Nanobody mutations against a stress-response A/B barrel protein

A proline set within a helix is the most distinctive residue of this site, which also includes leucines, a glutamate and a nearby loop. The target is a stress-response A/B barrel domain-containing protein from Aspergillaceae, and the binder is a nanobody. All structures and outcomes come from comparing computed models of the interface, not from measurements.

Target sequence: MQVTHIVLLQFNPDVTPMERQNIANKIKALREECLWPETSKPYIVSIKGGADVSVEGLQNGISHAFVFVFENIEHRDYFVKSDPAHLLLLQGVKSSLAKVQVVDFVDGEVA

Starting nanobody: QVQLVESGGGLVQAGASLRLSCAASGSISTVKLQALGWYRQAPGKQRELVAAIFVEVDFINYADSVKGRFTISRDRAKNMVYLQMNSLKPEDTAVYYCNFYFIPSKKYALSWGQGTQVTVSS

Predicted starting complex, target first:
């Protein structure tokens, strides 16, 4: 079953619009950079994301969102725990982030 | 064309130590190395990170299950990567793989060794 992985983030105030765009580009590049061990091929189904454009005032400081889709739990687990491209990106960007929230779900599983 | 060969695995009792070695050869100087490290795979489980060195940012990542017990190191002159494994537990039993991750130009690649078996008996 596919897994949807949602990353909500807020940049520190000193992170410029150019730096924000560079970080967003790096996050989206993970689609091509994250490779499955046995095949050496990309395994992330899709990455979508960008700046918040909500209008309800309920973002609670979150400025950007990114949505990843994985084919299964095993791919999501490898991405989070083991993928060198993802881990390198996290190390490089965490000092630029004031807030990070993550929620994962399988479509239709609500109980 | 990066070739990796692991050595140093074996059968040991719980609490023992082992040191794994990975020899890298081939076109190492012609690629932009991003990460190198050790992964392991137990029967019926997916391959998982044990320890990795991220070359450009001087950062080392360890799996939570091995922190404080395992140490990764590198000898750049000899193109060697090591994993010192102390206080071994039965749950550390797996095939251990050396891995190099490259981002040359726009094409990403992984290189893996053949693996070395580590078996820890209780």
């Amino acid at each position: 079953m596919q897994v949807t992985h949602i990353v909500l983030l807020q940049f520190n105030p000193d992170v410029t619009p150019m730096e924000r765009q560079n970080i967003a580009n790096k996050i989206k590049a993970l689609r091509e950079e994250c490779l499955w061990p046995e095949t050496s091929k990309p395994y992330i189904v899709s990455i979508k994301g960008g700046a918040d454009v909500s209008v309800e005032g309920l973002q609670n400081g979150i400025s950007h969102a990114f949505v990843f889709v994985f084919e299964n739990i095993e791919h999501r687990d490898y991405f989070v725990k083991s993928d060198p491209a993802h881990l390198l990106l996290l190390q490089g960007v965490k000092s630029s982030l004031a807030k990070v929230q993550v929620v994962d779900f399988v479509d239709g599983e609500v109980a | 064309q990066v070739q990796l060969v692991e050595s140093g695995g074996g059968l040991v009792q719980a609490g023992a130590s082992l040191r794994l070695s990975c020899a890298a050869s081939g076109s190492i100087s012609t690629v932009k190395l991003q990460a190198l490290g050790w992964y392991r795979q137990a029967p019926g489980k997916q391959r998982e990170l044990v320890a990795a060195i991220f070359v450009e940012v001087d950062f080392i990542n360890y799996a939570d299950s091995v922190k404080g017990r395992f140490t990764i190191s590198r000898d750049r002159a000899k193109n060697m990567v090591y994993l010192q494994m102390n206080s071994l537990k039965p749950e550390d039993t797996a095939v251990y793989y050396c891995n190099f991750y490259f981002i040359p130009s726009k094409k990403y690649a992984l290189s893996w060794g053949q693996g070395t078996q580590v078996t820890v008996s209780s």

Numbering is sequential along each chain rather than following an antibody scheme, and all mutations are in the binder. Initially, F54 in CDR2 covers target P84, L87 and L88, while binder F59 rests on target Q91. In CDR3, Y101 lies over target P84 and A85 and hydrogen-bonds to the backbone of target E33. Framework residues Y39, Q46, L49 and W112 add further hydrogen bonds. Each design is compared with the parent sequence, meaning the best so far.

Design 1. F54W, F59H, Y108T and A109W together are predicted to diminish binding greatly. W54 shifts from target P84 toward Q91, which H59 still touches, and T108 lets go of target E33. W109 reaches target E33, L35 and A85 and bonds to the E33 backbone, while binder Y101 loses its own bond there. The tryptophan may be displacing Y101, though no mutation is isolated.

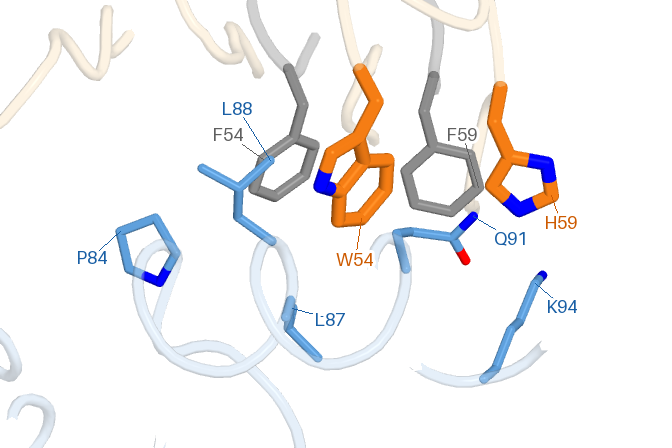
F54W and F59H, with old side chains in gray, new ones in orange and target P84, L87, L88, Q91 and K94 in blue. Only one of the repeated predictions is pictured each time, with dashes for its possible hydrogen bonds; a bond that most other predictions lack is treated as absent in the text.

Design 2. With Y101N, the modelled interaction gets weaker. Asparagine only grazes target P84 and A85 and misses the E33 backbone, and binder Q46 loses its bond to target E74. Tyrosine probably suits this spot because its ring covers nonpolar surface while carrying a hydroxyl far enough to reach the backbone.

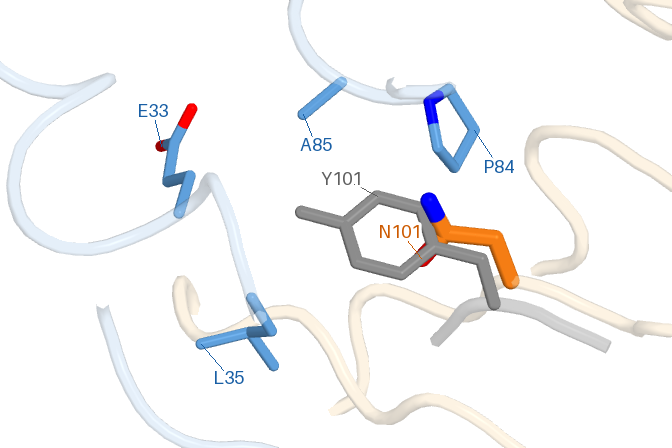
Y101N beside target E33, L35, P84 and A85.

Design 3. L110Q is predicted to boost binding. Leucine simply leans on target L35, whereas glutamine keeps that contact and adds hydrogen bonds to the target's W36 backbone and S40. Its amide appears to satisfy polar groups in the loop that a hydrocarbon cannot. L110Q joins the parent sequence.

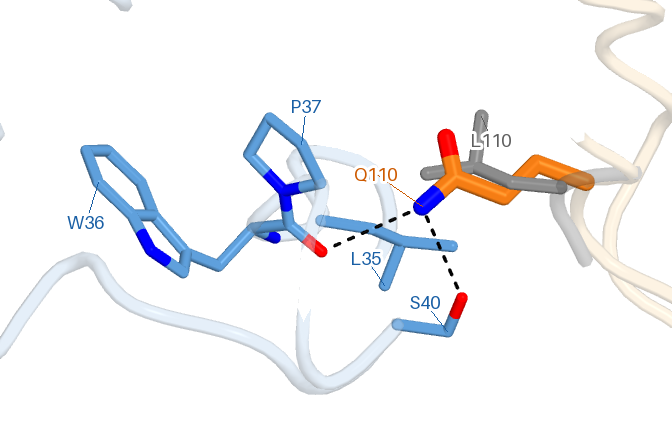
L110Q with target L35, W36, P37 and S40.

Design 4. Y101N, now on the new parent sequence, makes predicted affinity fall sharply. Asparagine holds on to target P84 but gives up A85 and the bond to the E33 backbone. The extra hydrogen bonds at binder position 110 apparently cannot stand in for the tyrosine.

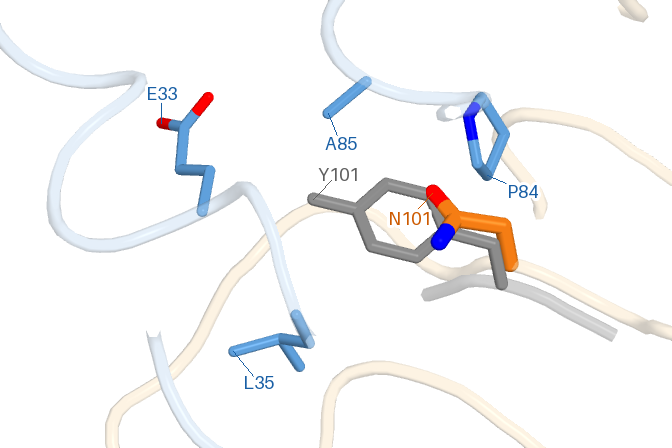
Y101N among target E33, L35, P84 and A85.

Design 5. A35P with F59Y is strongly disfavored by the calculation. Y59 meets target Q91 as phenylalanine does, but P35 loses alanine's faint contact with target P84. Binder F54 also leaves that residue, and binder Y101 loses its backbone bond. Proline's rigidity may distort CDR1 and shift its neighbours, although the two mutations cannot be separated.

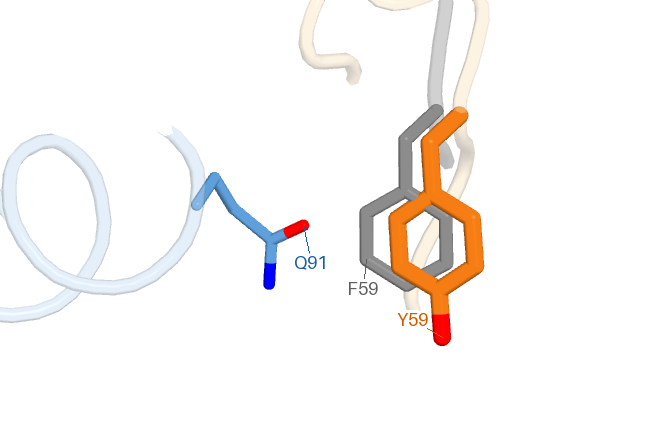
F59Y near target Q91, with the old binder laid onto the new pose.

Design 6. Q34L and Y108R improve predicted binding. L34 settles against target L88, which glutamine only brushes. Y108 has no stable contact in the model of the current parent sequence, whereas R108 lies along target E33 and forms a salt bridge. Both pairings plausibly help, one hydrophobic and one between opposite charges, and both mutations are carried forward.

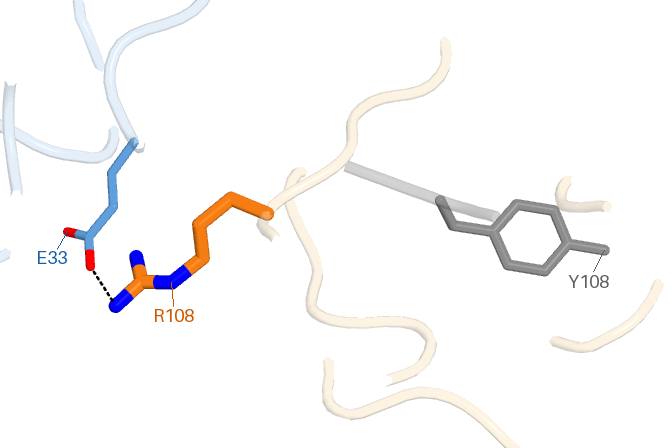
Y108R next to target E33, with the old binder superimposed on the new pose.

Design 7. With F54R, F59L, Y101W and R108H, the modelled interaction gets much weaker. The binder cannot be placed reliably, so the new contacts are unknown. The old residues engage the target's helix from P84 to Q91 as well as E33, and altering so many supports at once may be too disruptive.

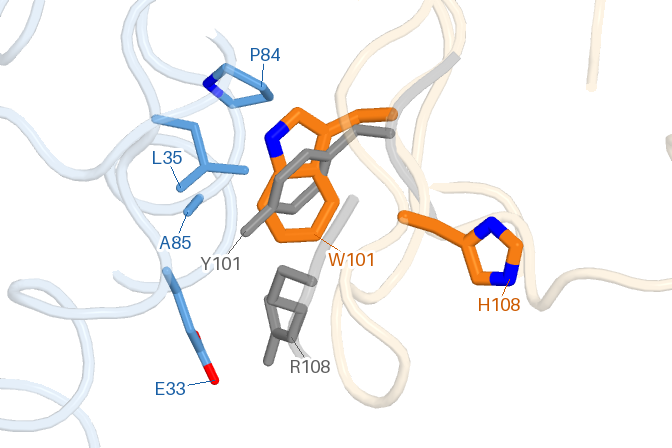
Y101W and R108H with target E33, L35, P84 and A85.

Design 8. F59S, N61K, R108T and A109V reduce predicted binding. S59 hydrogen-bonds to target Q91 and K61 rests on target L87, but T108 cannot keep the salt bridge and V109 has no lasting contact. Binder Y101 loses its backbone bond, and binder F54 slips off target P84. These losses seem to outweigh the gains.

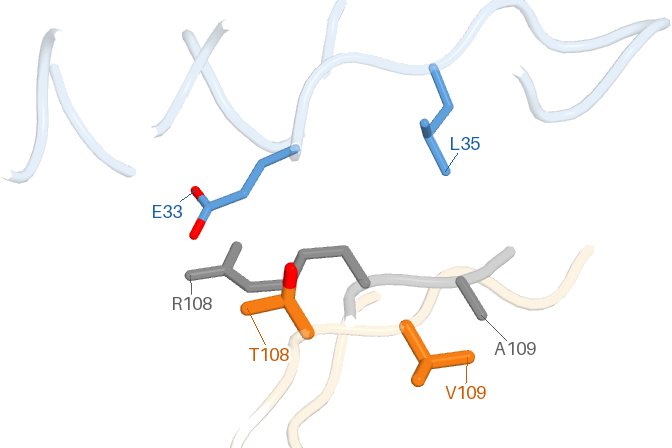
R108T and A109V beside target E33 and L35.

Design 9. A35L with F59D leaves predicted binding essentially unchanged. The new leucine spreads across target P84, L87 and L88, while binder F54 moves from target P84 toward Q91. Aspartate keeps little of phenylalanine's contact with target Q91. A gain and a loss could be cancelling, but the pair alone cannot show that. Neither is kept.

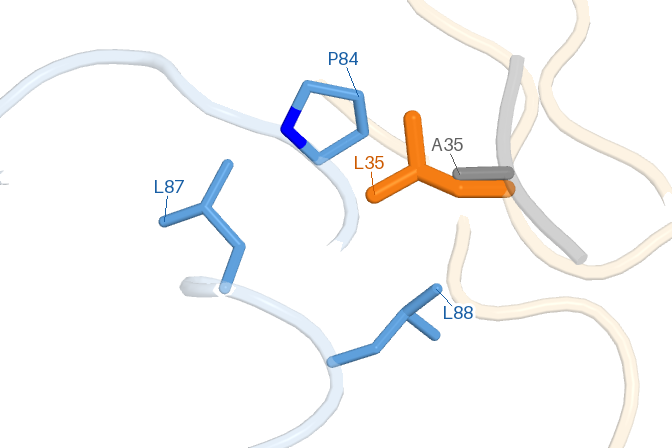
A35L with target P84, L87 and L88.

Design 10. With A35L alone, predicted affinity falls. Leucine contacts target P84 and L88, but binder F54 loses target P84 and, this time, binder Y101 loses its bond to target E33. That argues against simple cancellation in design 9 and suggests that added bulk here can unsettle neighbouring contacts.

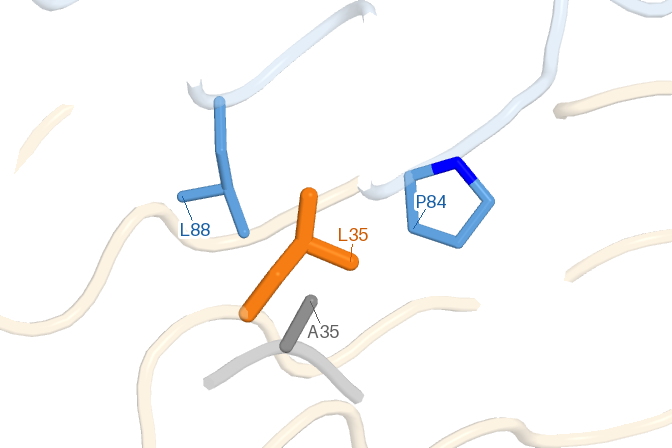
A35L near target P84 and L88.

Design 11. The combination of F54R, F59Y, Y101I and R108N is predicted to diminish binding severely. No trustworthy pose emerges, so contacts cannot explain the result. As in design 7, a charge replaces the ring facing the target's hydrophobic patch, and both binder residues that hold target E33 are changed.

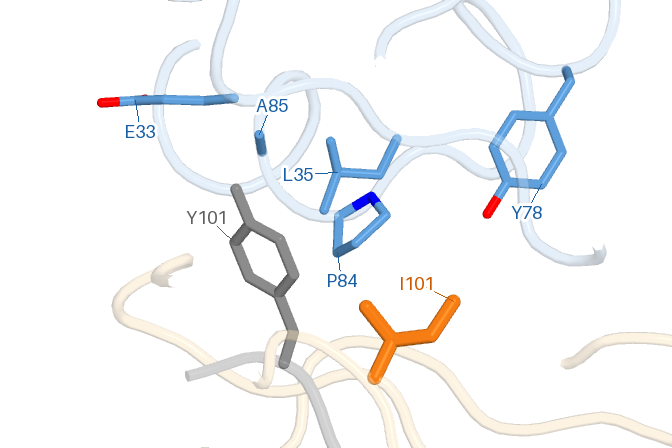
Y101I with target E33, L35, Y78, P84 and A85.

Design 12. F54I is disfavored by the calculation. Isoleucine retains target P84 and L88 but not L87. In the framework, Y39 trades its hydrogen bond to target S82 for one to target Y78, and Q46 loses its bond to target E74. Hydrophobicity alone seems insufficient, perhaps because a flat ring spans more of the helix.

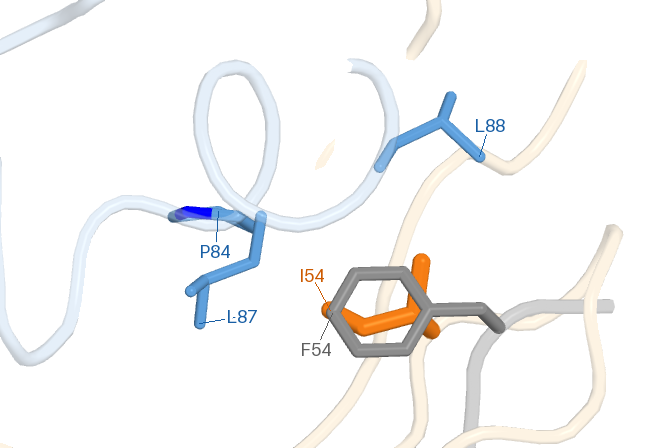
F54I beside target P84, L87 and L88.

Design 13. F102Y makes no appreciable difference to predicted binding. Neither ring engages the target consistently, so the added hydroxyl presumably finds no partner there. The parent sequence stays as it is.

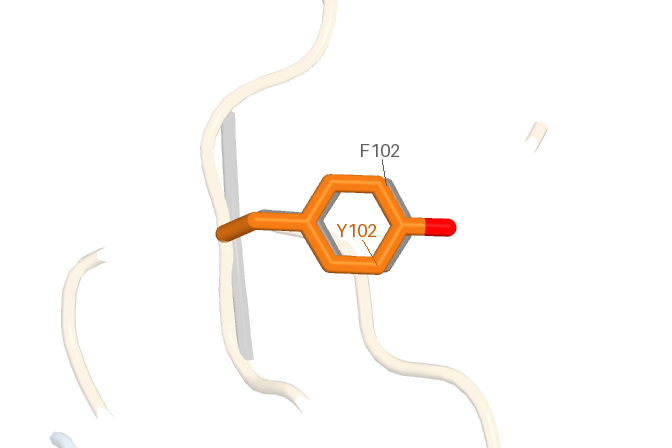
F102Y, with no target residue close enough to draw.

Design 14. After K107R, predicted affinity is about level. The positive charge is conserved, and neither side chain holds a contact with the target, despite being next in sequence to the salt-bridging arginine. The mutation is not kept.

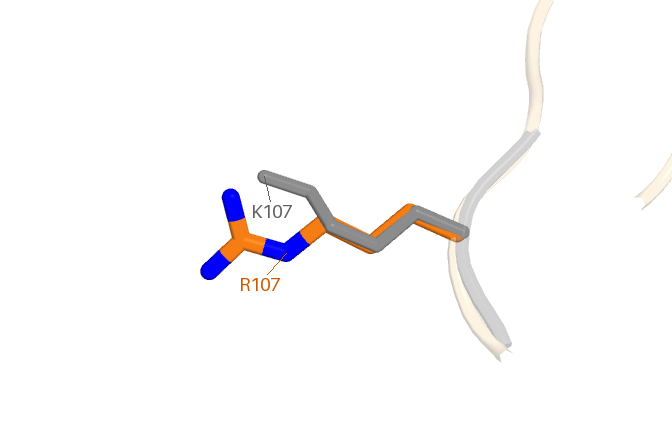
K107R, with no target residue within drawing range.

Design 15. The reversion R108Y weakens the modelled interaction. Tyrosine still lies against target E33 and hydrogen-bonds to it, but the salt bridge is gone. This isolates one half of design 6 and suggests that the glutamate is better served by a positive charge than by a neutral donor.

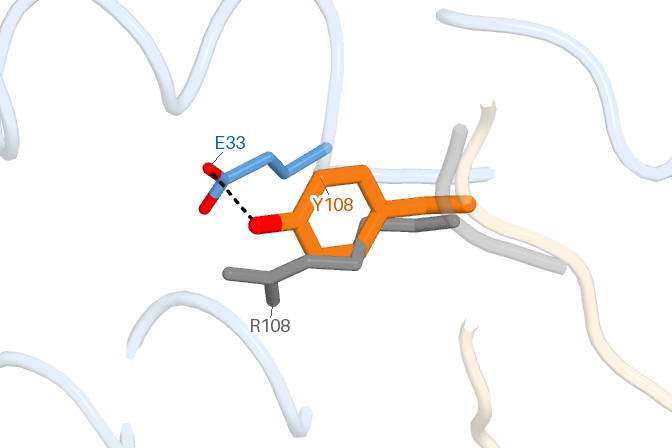
R108Y next to target E33.

Design 16. With L34V, F59M, R108Q and A109G, predicted binding is reduced. V34 and M59 preserve the contacts with target L88 and Q91, and G109 skims target L35 as alanine does. Q108, however, disengages from target E33. The missing salt bridge is the likeliest cause, given design 15, though the other mutations may contribute.

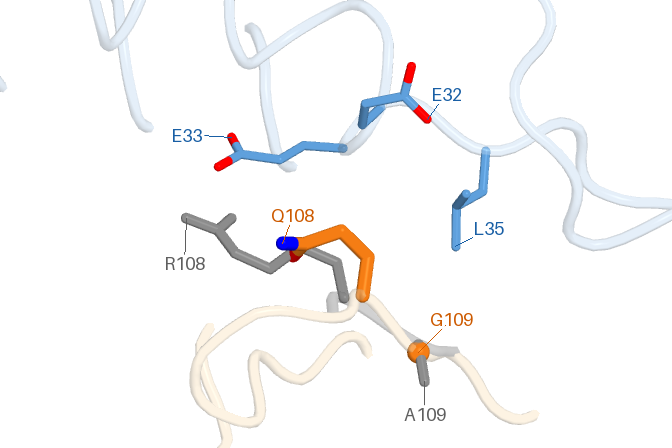
R108Q and A109G with target E32, E33 and L35.

Design 17. A35L, V57D, P104L and A109R together make predicted affinity rise. Binder L35 covers target P84 and L88, binder F54 shifts toward target Q91, and binder Y101 keeps its backbone bond, unlike in design 10. D57 gives up valine's contact with target L88, L104 has no regular contact, and R109 only brushes target L35. Since A35L alone is disfavored, context seems to matter, but the contacts do not reveal how. All four enter the parent sequence.

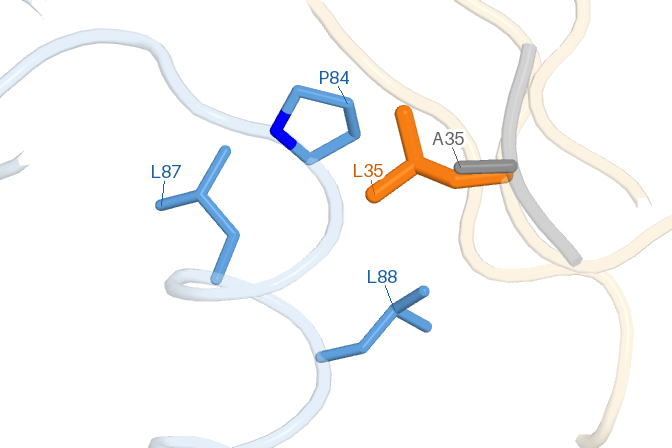
A35L among target P84, L87 and L88.

Design 18. V31I, L35A, R108Y and R109G are predicted to diminish binding. Alanine leaves only a faint touch on target P84, and tyrosine replaces the salt bridge to target E33 with a hydrogen bond. Binder F54 and Y101 lose target Q91 and L88, respectively. Positions 31 and 109 make little or no contact either way, so the two reversions are the likelier causes.

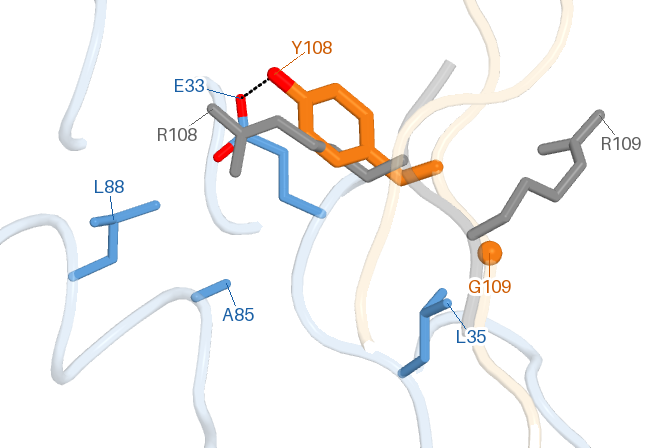
R108Y and R109G with target E33, L35, A85 and L88.

The best overall is design 17, which has a confidently modelled interface and far better predicted binding than the start. It carries Q34L, A35L, V57D, P104L, Y108R, A109R and L110Q.

Final nanobody: QVQLVESGGGLVQAGASLRLSCAASGSISTVKLLLLGWYRQAPGKQRELVAAIFVEDDFINYADSVKGRFTISRDRAKNMVYLQMNSLKPEDTAVYYCNFYFILSKKRRQSWGQGTQVTVSS

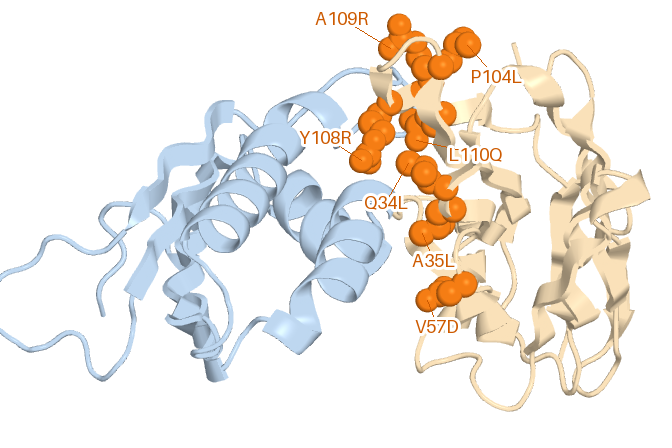
The whole final complex, with the target in pale blue, the binder in pale orange and side chains that differ from the start as orange spheres.

Against this target, the predictions favor hydrophobic cover for the helix around P84, L87 and L88, combined with polar partners for E33 and the following loop. On the binder, that means phenylalanine at 54, tyrosine at 101 for both packing and a backbone hydrogen bond, arginine at 108 for the salt bridge, and glutamine at 110 for the loop. Leucines at 34 and 35 extend the cover, though both are favored only as parts of combinations. Framework Y39, Q46, L49 and W112 supply hydrogen bonds, and framework R47 pairs with target E38.

The calculation disfavors shortening binder residue 54 or 101, removing the charge at 108, and changes that cost Y101 its bond to the target backbone, even when they add contacts elsewhere. Conservative swaps away from the interface, as at binder positions 102 and 107, offer no predicted gain.